Side-chain swaps in a minibinder against FrmR

The starting design is a 64-residue minibinder that lays two helices against a largely helical surface of the regulator protein FrmR from Moorella. All structures and binding outcomes here are model predictions, and experiments might show something different.

Target sequence: MDDTREEIVKRLQIVQGHVAGLVRMVERGESCPTVLHQLAAIRSAVYKITEMVLVIYADDCLDKLPQEKEGTGSSAQELVKLLCQFLK

Starting design: NPSSNALPGETPEERAERADRILSVFGKIARRWLRRARASGDPEDYRRVADTVARMLDDLLAAL

A model of the two together, with the target as the first chain:
Amino acid sequence: MDDTREEIVKRLQIVQGHVAGLVRMVERGESCPTVLHQLAAIRSAVYKITEMVLVIYADDCLDKLPQEKEGTGSSAQELVKLLCQFLK
Amino acid sequence: NPSSNALPGETPEERAERADRILSVFGKIARRWLRRARASGDPEDYRRVADTVARMLDDLLAAL
């Protein structure tokens, strides 16, 4: 059991509750600036989860390295691309 | 051309912040990998992982 996976689930559950609350705020007609601040907070929380998921993927990549020919590095190259793509 | 890797409309400050975020996460990964490789007790595993980390850093710096 991986403590990182448990933490990801907890953070996703917080985002789920935050989104549900934001739905009610929009339905009530809360002001645009208020809704935007909440959206920014949700986006930041999802970004943190993205970082944590990339760490788990990296562990999977490490497990595959002994099976790859030295010098090919295809899993490591893919990880570099994912870091650049999802951490912008 | 050093700016060819910048995202559209990205200021130099925004580019530095993006690079910092990416390199911070890479650092966490490298640290985890080297610790696991050392814990295996095989010096050849450690050397292999260290070489891979070094190459990944080179690739990241070229992309950023």

On the binder's first helix, I22, V25, F26, I29 and W33 meet a mostly nonpolar target patch that includes A58, L62, L79, L83 and L87, while R32 and R36 reach the target's acidic residues. On the second helix, M56, D59 and L60 gather around target V80. Each mutant is made from the baseline, meaning the best design so far, and compared with it. All swaps are in the binder.

1. Is weaker binding predicted with L7I and R32I, where loop residue L7 rests on target K88, and R32 lies against target V55 and forms a salt bridge with target D59? Yes, weaker binding is predicted. I7 keeps its contact, but I32 only grazes its partners. The lost charge pair is the likely cost, though the swaps are not tested separately.

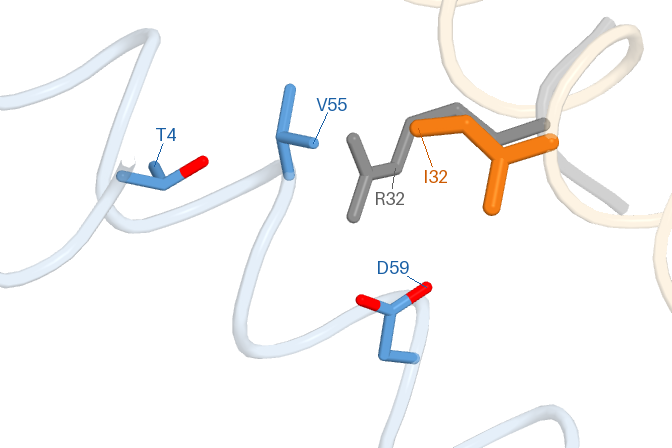
R32I near target T4, V55 and D59, with the old side chain gray, the new one orange and target residues blue. Here and below, any dashes link polar atoms that lie close in one sampled model; the text follows the consensus of the predictions, so the two can differ.

2. What happens to binding with L7R, I29D and R36K, given that L7 touches target K88, I29 sits against target A58 and L83, and R36 pairs with target D59 and D63 while leaning on L62? Predicted binding gets far weaker. The binder has no reliable placement, so its new contacts are unknown. Burying an aspartate's charge in a nonpolar patch is a plausible cause.

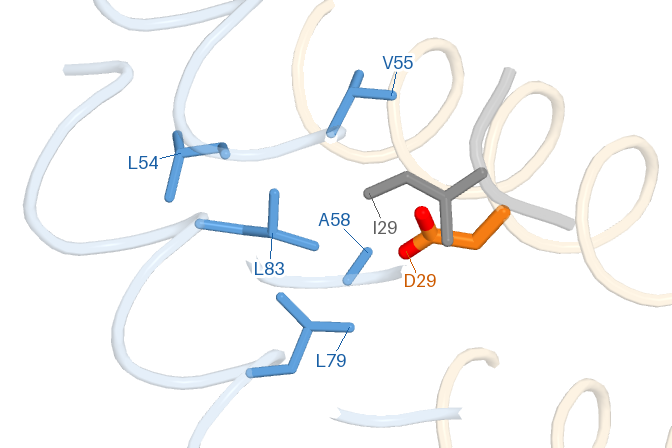
I29D, laid onto the earlier design's pose, with target L54, V55, A58, L79 and L83.

3. Is binding lost with I29W and L60M, which change the residue against target A58 and L83 and one against target V80? Yes, predicted binding declines sharply. No dependable bound arrangement emerges. Tryptophan may be too bulky for the space isoleucine fills, although L60M could contribute.

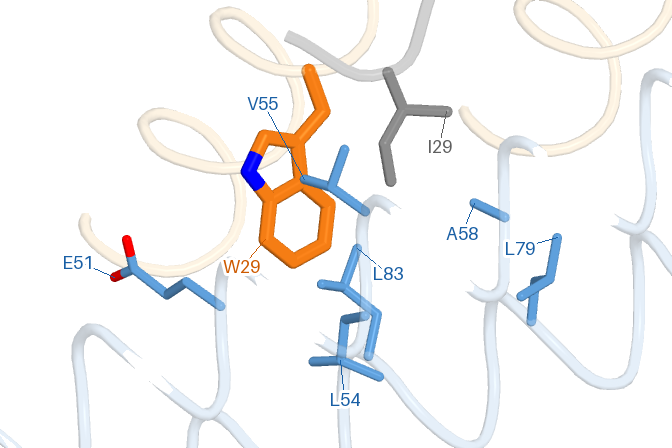
I29W among target E51, L54, V55, A58, L79 and L83.

4. Is the mutant with D45A and A50S, at second-helix positions with no lasting target contact, predicted to be an improvement? Yes, an improvement, and both swaps enter the baseline. Neither new residue holds a contact with the target, so the contacts do not explain the gain.

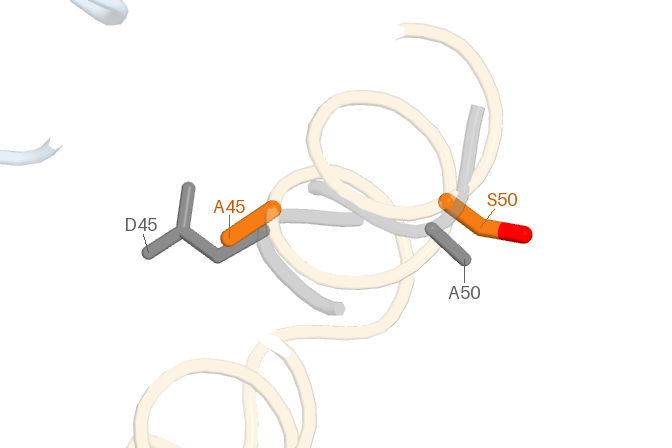
D45A and A50S, with no target residue close enough to draw.

5. Is binding better, worse or the same with V25T and R55L, where V25 rests on target E51 and L87 and second-helix R55 just brushes target G71? It is predicted to be about the same, and the baseline stays. T25 keeps valine's contacts and adds a hydrogen bond to target E51, while L55 has no steady partner. The new bond may only repay the cost of taking a hydroxyl out of water.

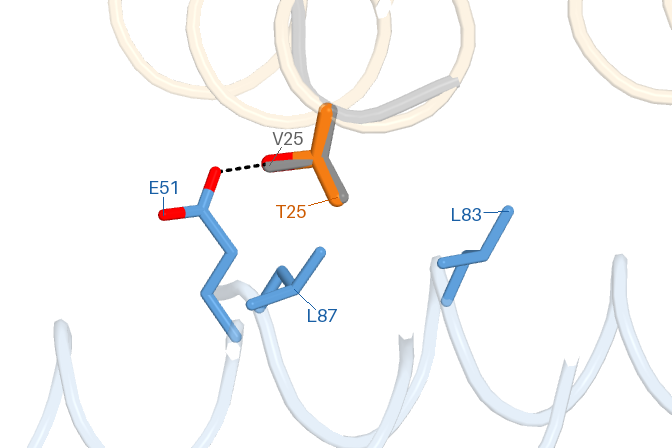
V25T beside target E51, L83 and L87.

6. Would weaker binding be expected from R47Y and M56L, when second-helix R47 forms a salt bridge with target E70 and M56 nestles against target A76, L79 and V80? Yes, weaker binding is expected. Y47 loses the bridge, and L56 misses target L79. Binder W33 also lets go of target C61 and L65, and binder L60 of target V80. Both the lost charge and leucine's shorter reach may matter.

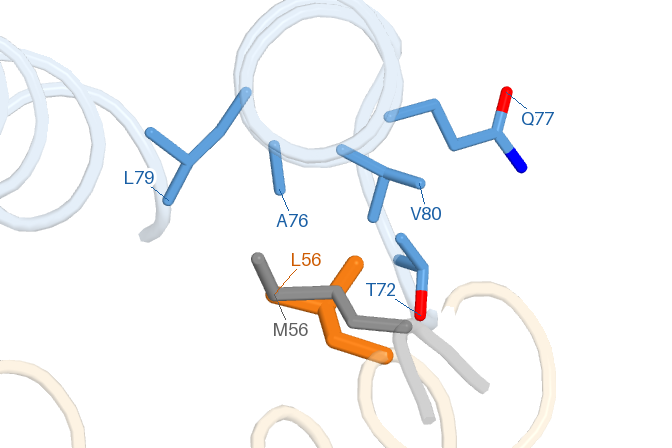
M56L with target T72, A76, Q77, L79 and V80.

7. What happens if we go with R32I and R47H, replacing the arginines paired with target D59 and E70, respectively? Modelled binding gets weaker. I32 only skims target V55 and D59, and H47 makes no lasting contact, though binder R48 now meets target P66. Losing salt bridges to this acidic surface is the likely reason.

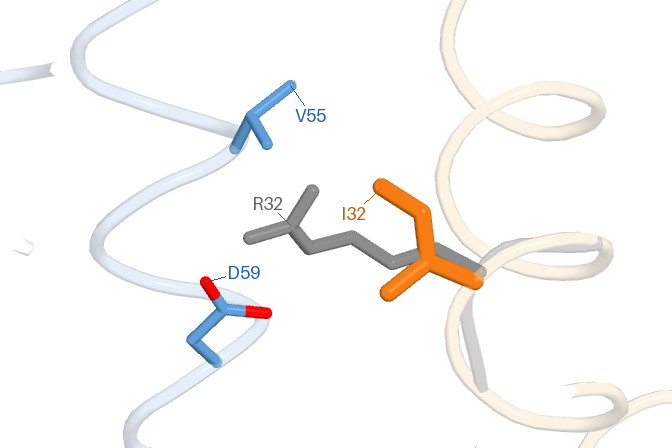
R32I beside target V55 and D59.

8. Is binding lost with V25L, W33L and D59F, where V25 touches target E51 and L87, binder D59 touches target V80, and W33 hydrogen-bonds to the target's A58 backbone while lying against A58, C61, L62, L65 and L79? Yes, predicted binding declines steeply. The mutant cannot be placed with confidence. W33L is a reasonable suspect, since leucine has neither the broad ring nor its hydrogen-bond donor, but its effect is not isolated.

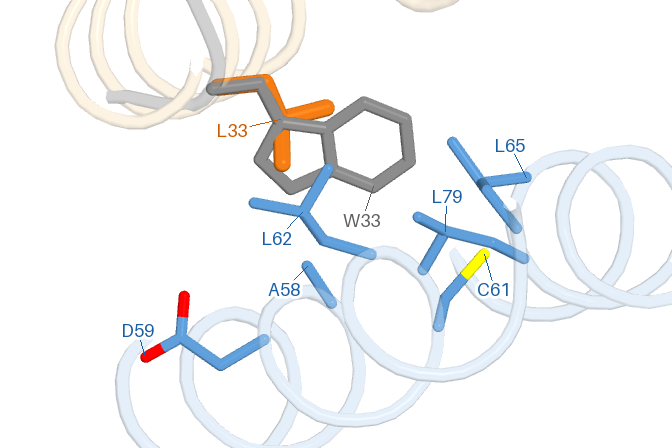
W33L, laid onto the earlier design's pose, with target A58, C61, L62, L65 and L79.

9. Are R55Q and A63I predicted to improve on the baseline, whose second-helix R55 and A63 only graze target G71 and C84, respectively? No, the two designs are roughly equal, and neither swap is kept. I63 settles against target C84, while Q55 has no regular contact. Extra packing at this end of the helix seems to add little.

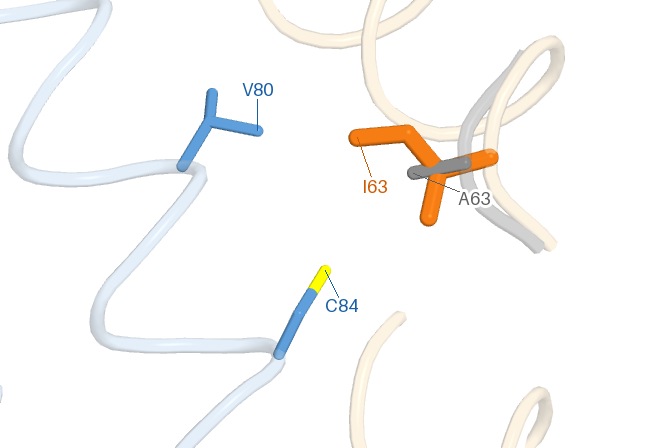
A63I near target V80 and C84.

10. Is binding better, worse or the same with F26W, K28L and D59P, given that F26 rests on target L83, first-helix K28 lies near the like-charged target K48, and binder D59 touches target V80? It is predicted to be far worse. W26 still meets target L83, L28 has no steady partner, and P59 hardly reaches target V80. Binder W33 loses target L65, while binder R48 gains target P66. Proline may disrupt the second helix, and the larger ring may crowd the interface.

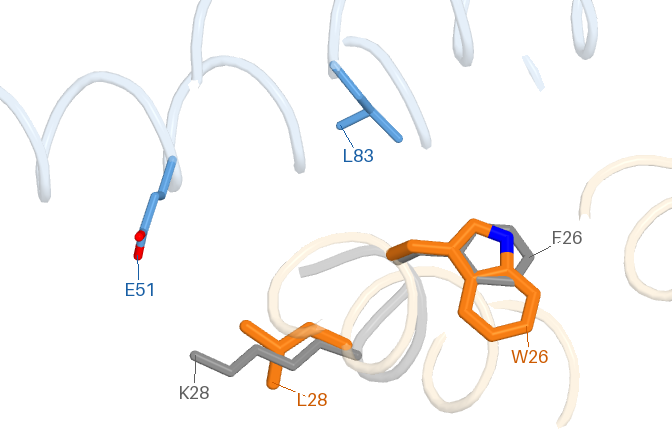
F26W and K28L with target E51 and L83.

11. Is weaker binding predicted with the first-helix swaps I22L and A37G, where I22 leans on target L87 and A37 has no lasting contact? Yes, weaker binding is predicted. L22 reaches target L83 as well as L87, and G37 stays out of contact, but binder F26, W33 and M56 lose target L83, L65 and L79, respectively. Leucine may displace its neighbours, or glycine may loosen the helix.

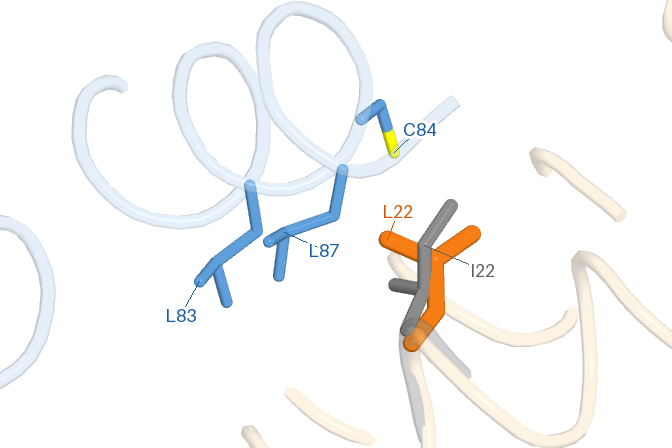
I22L beside target L83, C84 and L87.

12. What happens with V25F, F26Y and R36G, when V25 touches target E51 and L87, F26 touches target L83, and R36 engages target D59, L62 and D63? Computed binding gets weaker. F25 adds target L54, V55 and L83, Y26 keeps its contact, and binder I29 and R48 gain some packing. However, G36 loses the salt bridges, and the hydrogen bonds from binder R21 to target Y47 and from binder W33 to target A58 disappear. Added packing apparently cannot make up for these polar links.

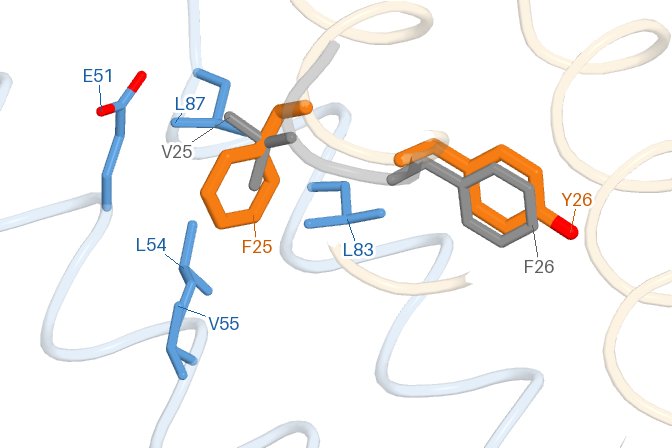
V25F and F26Y among target E51, L54, V55, L83 and L87.

13. Is binding lost with R21Q, V25A and W33F, where first-helix R21 hydrogen-bonds to target Y47 and the K88 backbone, V25 meets target E51 and L87, and W33 fills the site between target A58 and L79? Yes, predicted binding declines greatly. There is no trustworthy pose to inspect. Both mutants that replace W33 end this way, suggesting that its size and ring NH matter, though each carries other swaps.

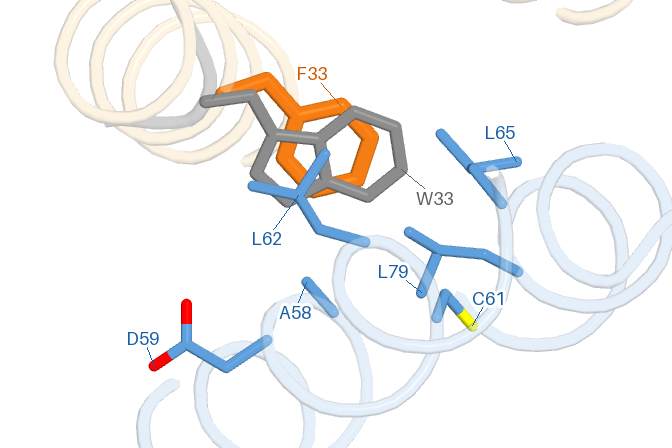
W33F with target A58, D59, C61, L62, L65 and L79.

14. Is the mutant with R18I and M56I predicted to be an improvement, given that first-helix R18 touches target K88 and M56 spans target A76, L79 and V80? No, a step backward. I18 keeps its contact, but I56 holds only target A76. Binder W33 loses its hydrogen bond and target C61, and binder L7 loses target K88, although binder I29 and L60 gain contacts. As with M56L, a branched side chain seems unable to match methionine's flexible reach.

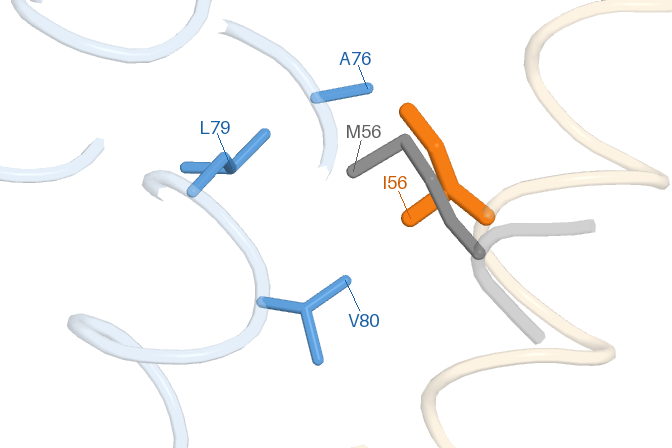
M56I beside target A76, L79 and V80.

15. Is binding better, worse or the same with V25A, K28L and R35D, where V25 rests on target E51 and L87, K28 sits near target K48, and first-helix R35 has no steady partner? It is predicted to be better, and all three swaps join the baseline. A25 and L28 both touch target E51, while D35 stays free. Binder I22 gains target L83, and binder I29 gains target V55 and L79. Less charge repulsion and a smaller residue 25 may let the helix sit more snugly. No single swap can be credited, and V25A and K28L each appear above in much poorer mutants, probably outweighed by their companions.

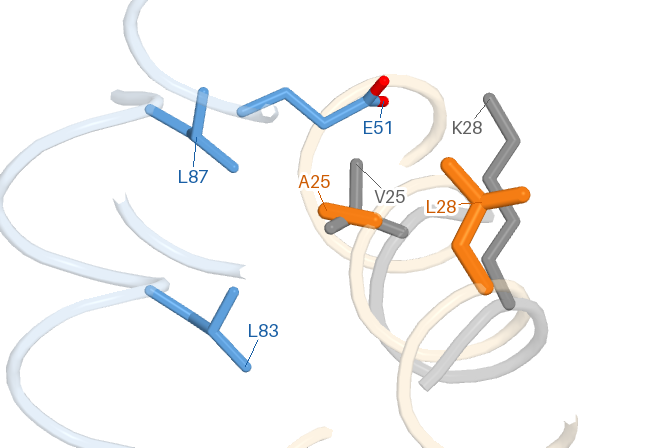
V25A and K28L with target E51, L83 and L87.

16. Would weaker binding be expected from R32I and R48F, when R32 engages target V55 and D59, and second-helix R48 hydrogen-bonds to the backbone of target L65 and E68 while resting on E70? Yes, weaker binding is expected. I32 again only brushes its partners, and F48 lies against target L65 without the hydrogen bonds. Binder R47 loses its bridge to target E70, although binder E44 and D51 also cease to crowd that like charge. The lost polar links are the probable cause.

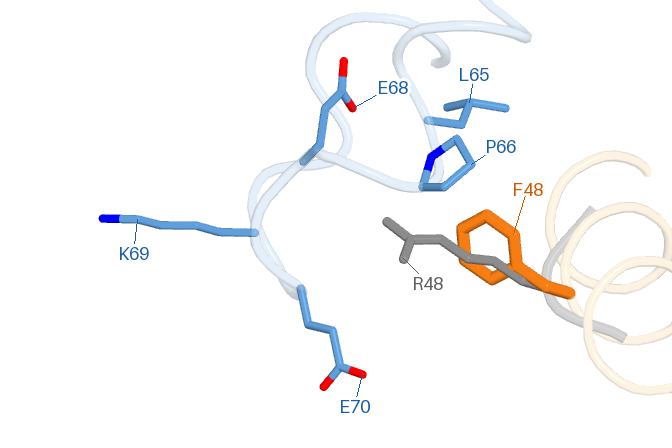
R48F near target L65, P66, E68, K69 and E70.

The best design overall is mutant 15, which carries V25A, K28L, R35D, D45A and A50S. It is predicted to bind far better than the start, and its interface is modelled with confidence.

Final design: NPSSNALPGETPEERAERADRILSAFGLIARRWLDRARASGDPEAYRRVSDTVARMLDDLLAAL

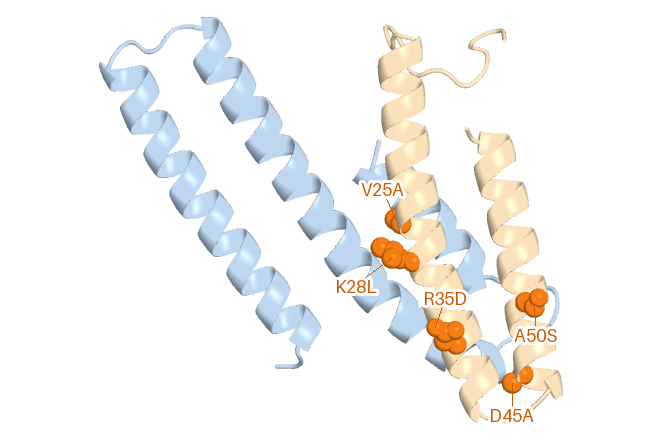
The whole final complex, with the target pale blue, the binder pale orange and side chains that differ from the start as orange spheres.

Against FrmR, the predictions favor a closely fitted nonpolar core bordered by arginines, though every mutant combines swaps and so each position's role is an inference. The core calls for tryptophan at binder position 33, hydrogen-bonded to the target's A58 backbone, a medium-sized nonpolar residue such as isoleucine at 29, and methionine at 56 to span target A76, L79 and V80. Binder I22 and F26 extend this packing toward target L83 and L87. Around it, binder R32 and R36 serve the acidic patch of target D59 and D63, binder R47 and R48 hold the target loop around E70, and binder R21 bonds to target Y47.

The predictions also favor alanine at 25 with leucine at 28, in the company of R35D, and the pair D45A and A50S away from direct contact. They disfavor charge or great bulk at 29, smaller residues at 33, branched ones at 56, proline or glycine within the helices, and trading salt-bridging arginines for nonpolar side chains.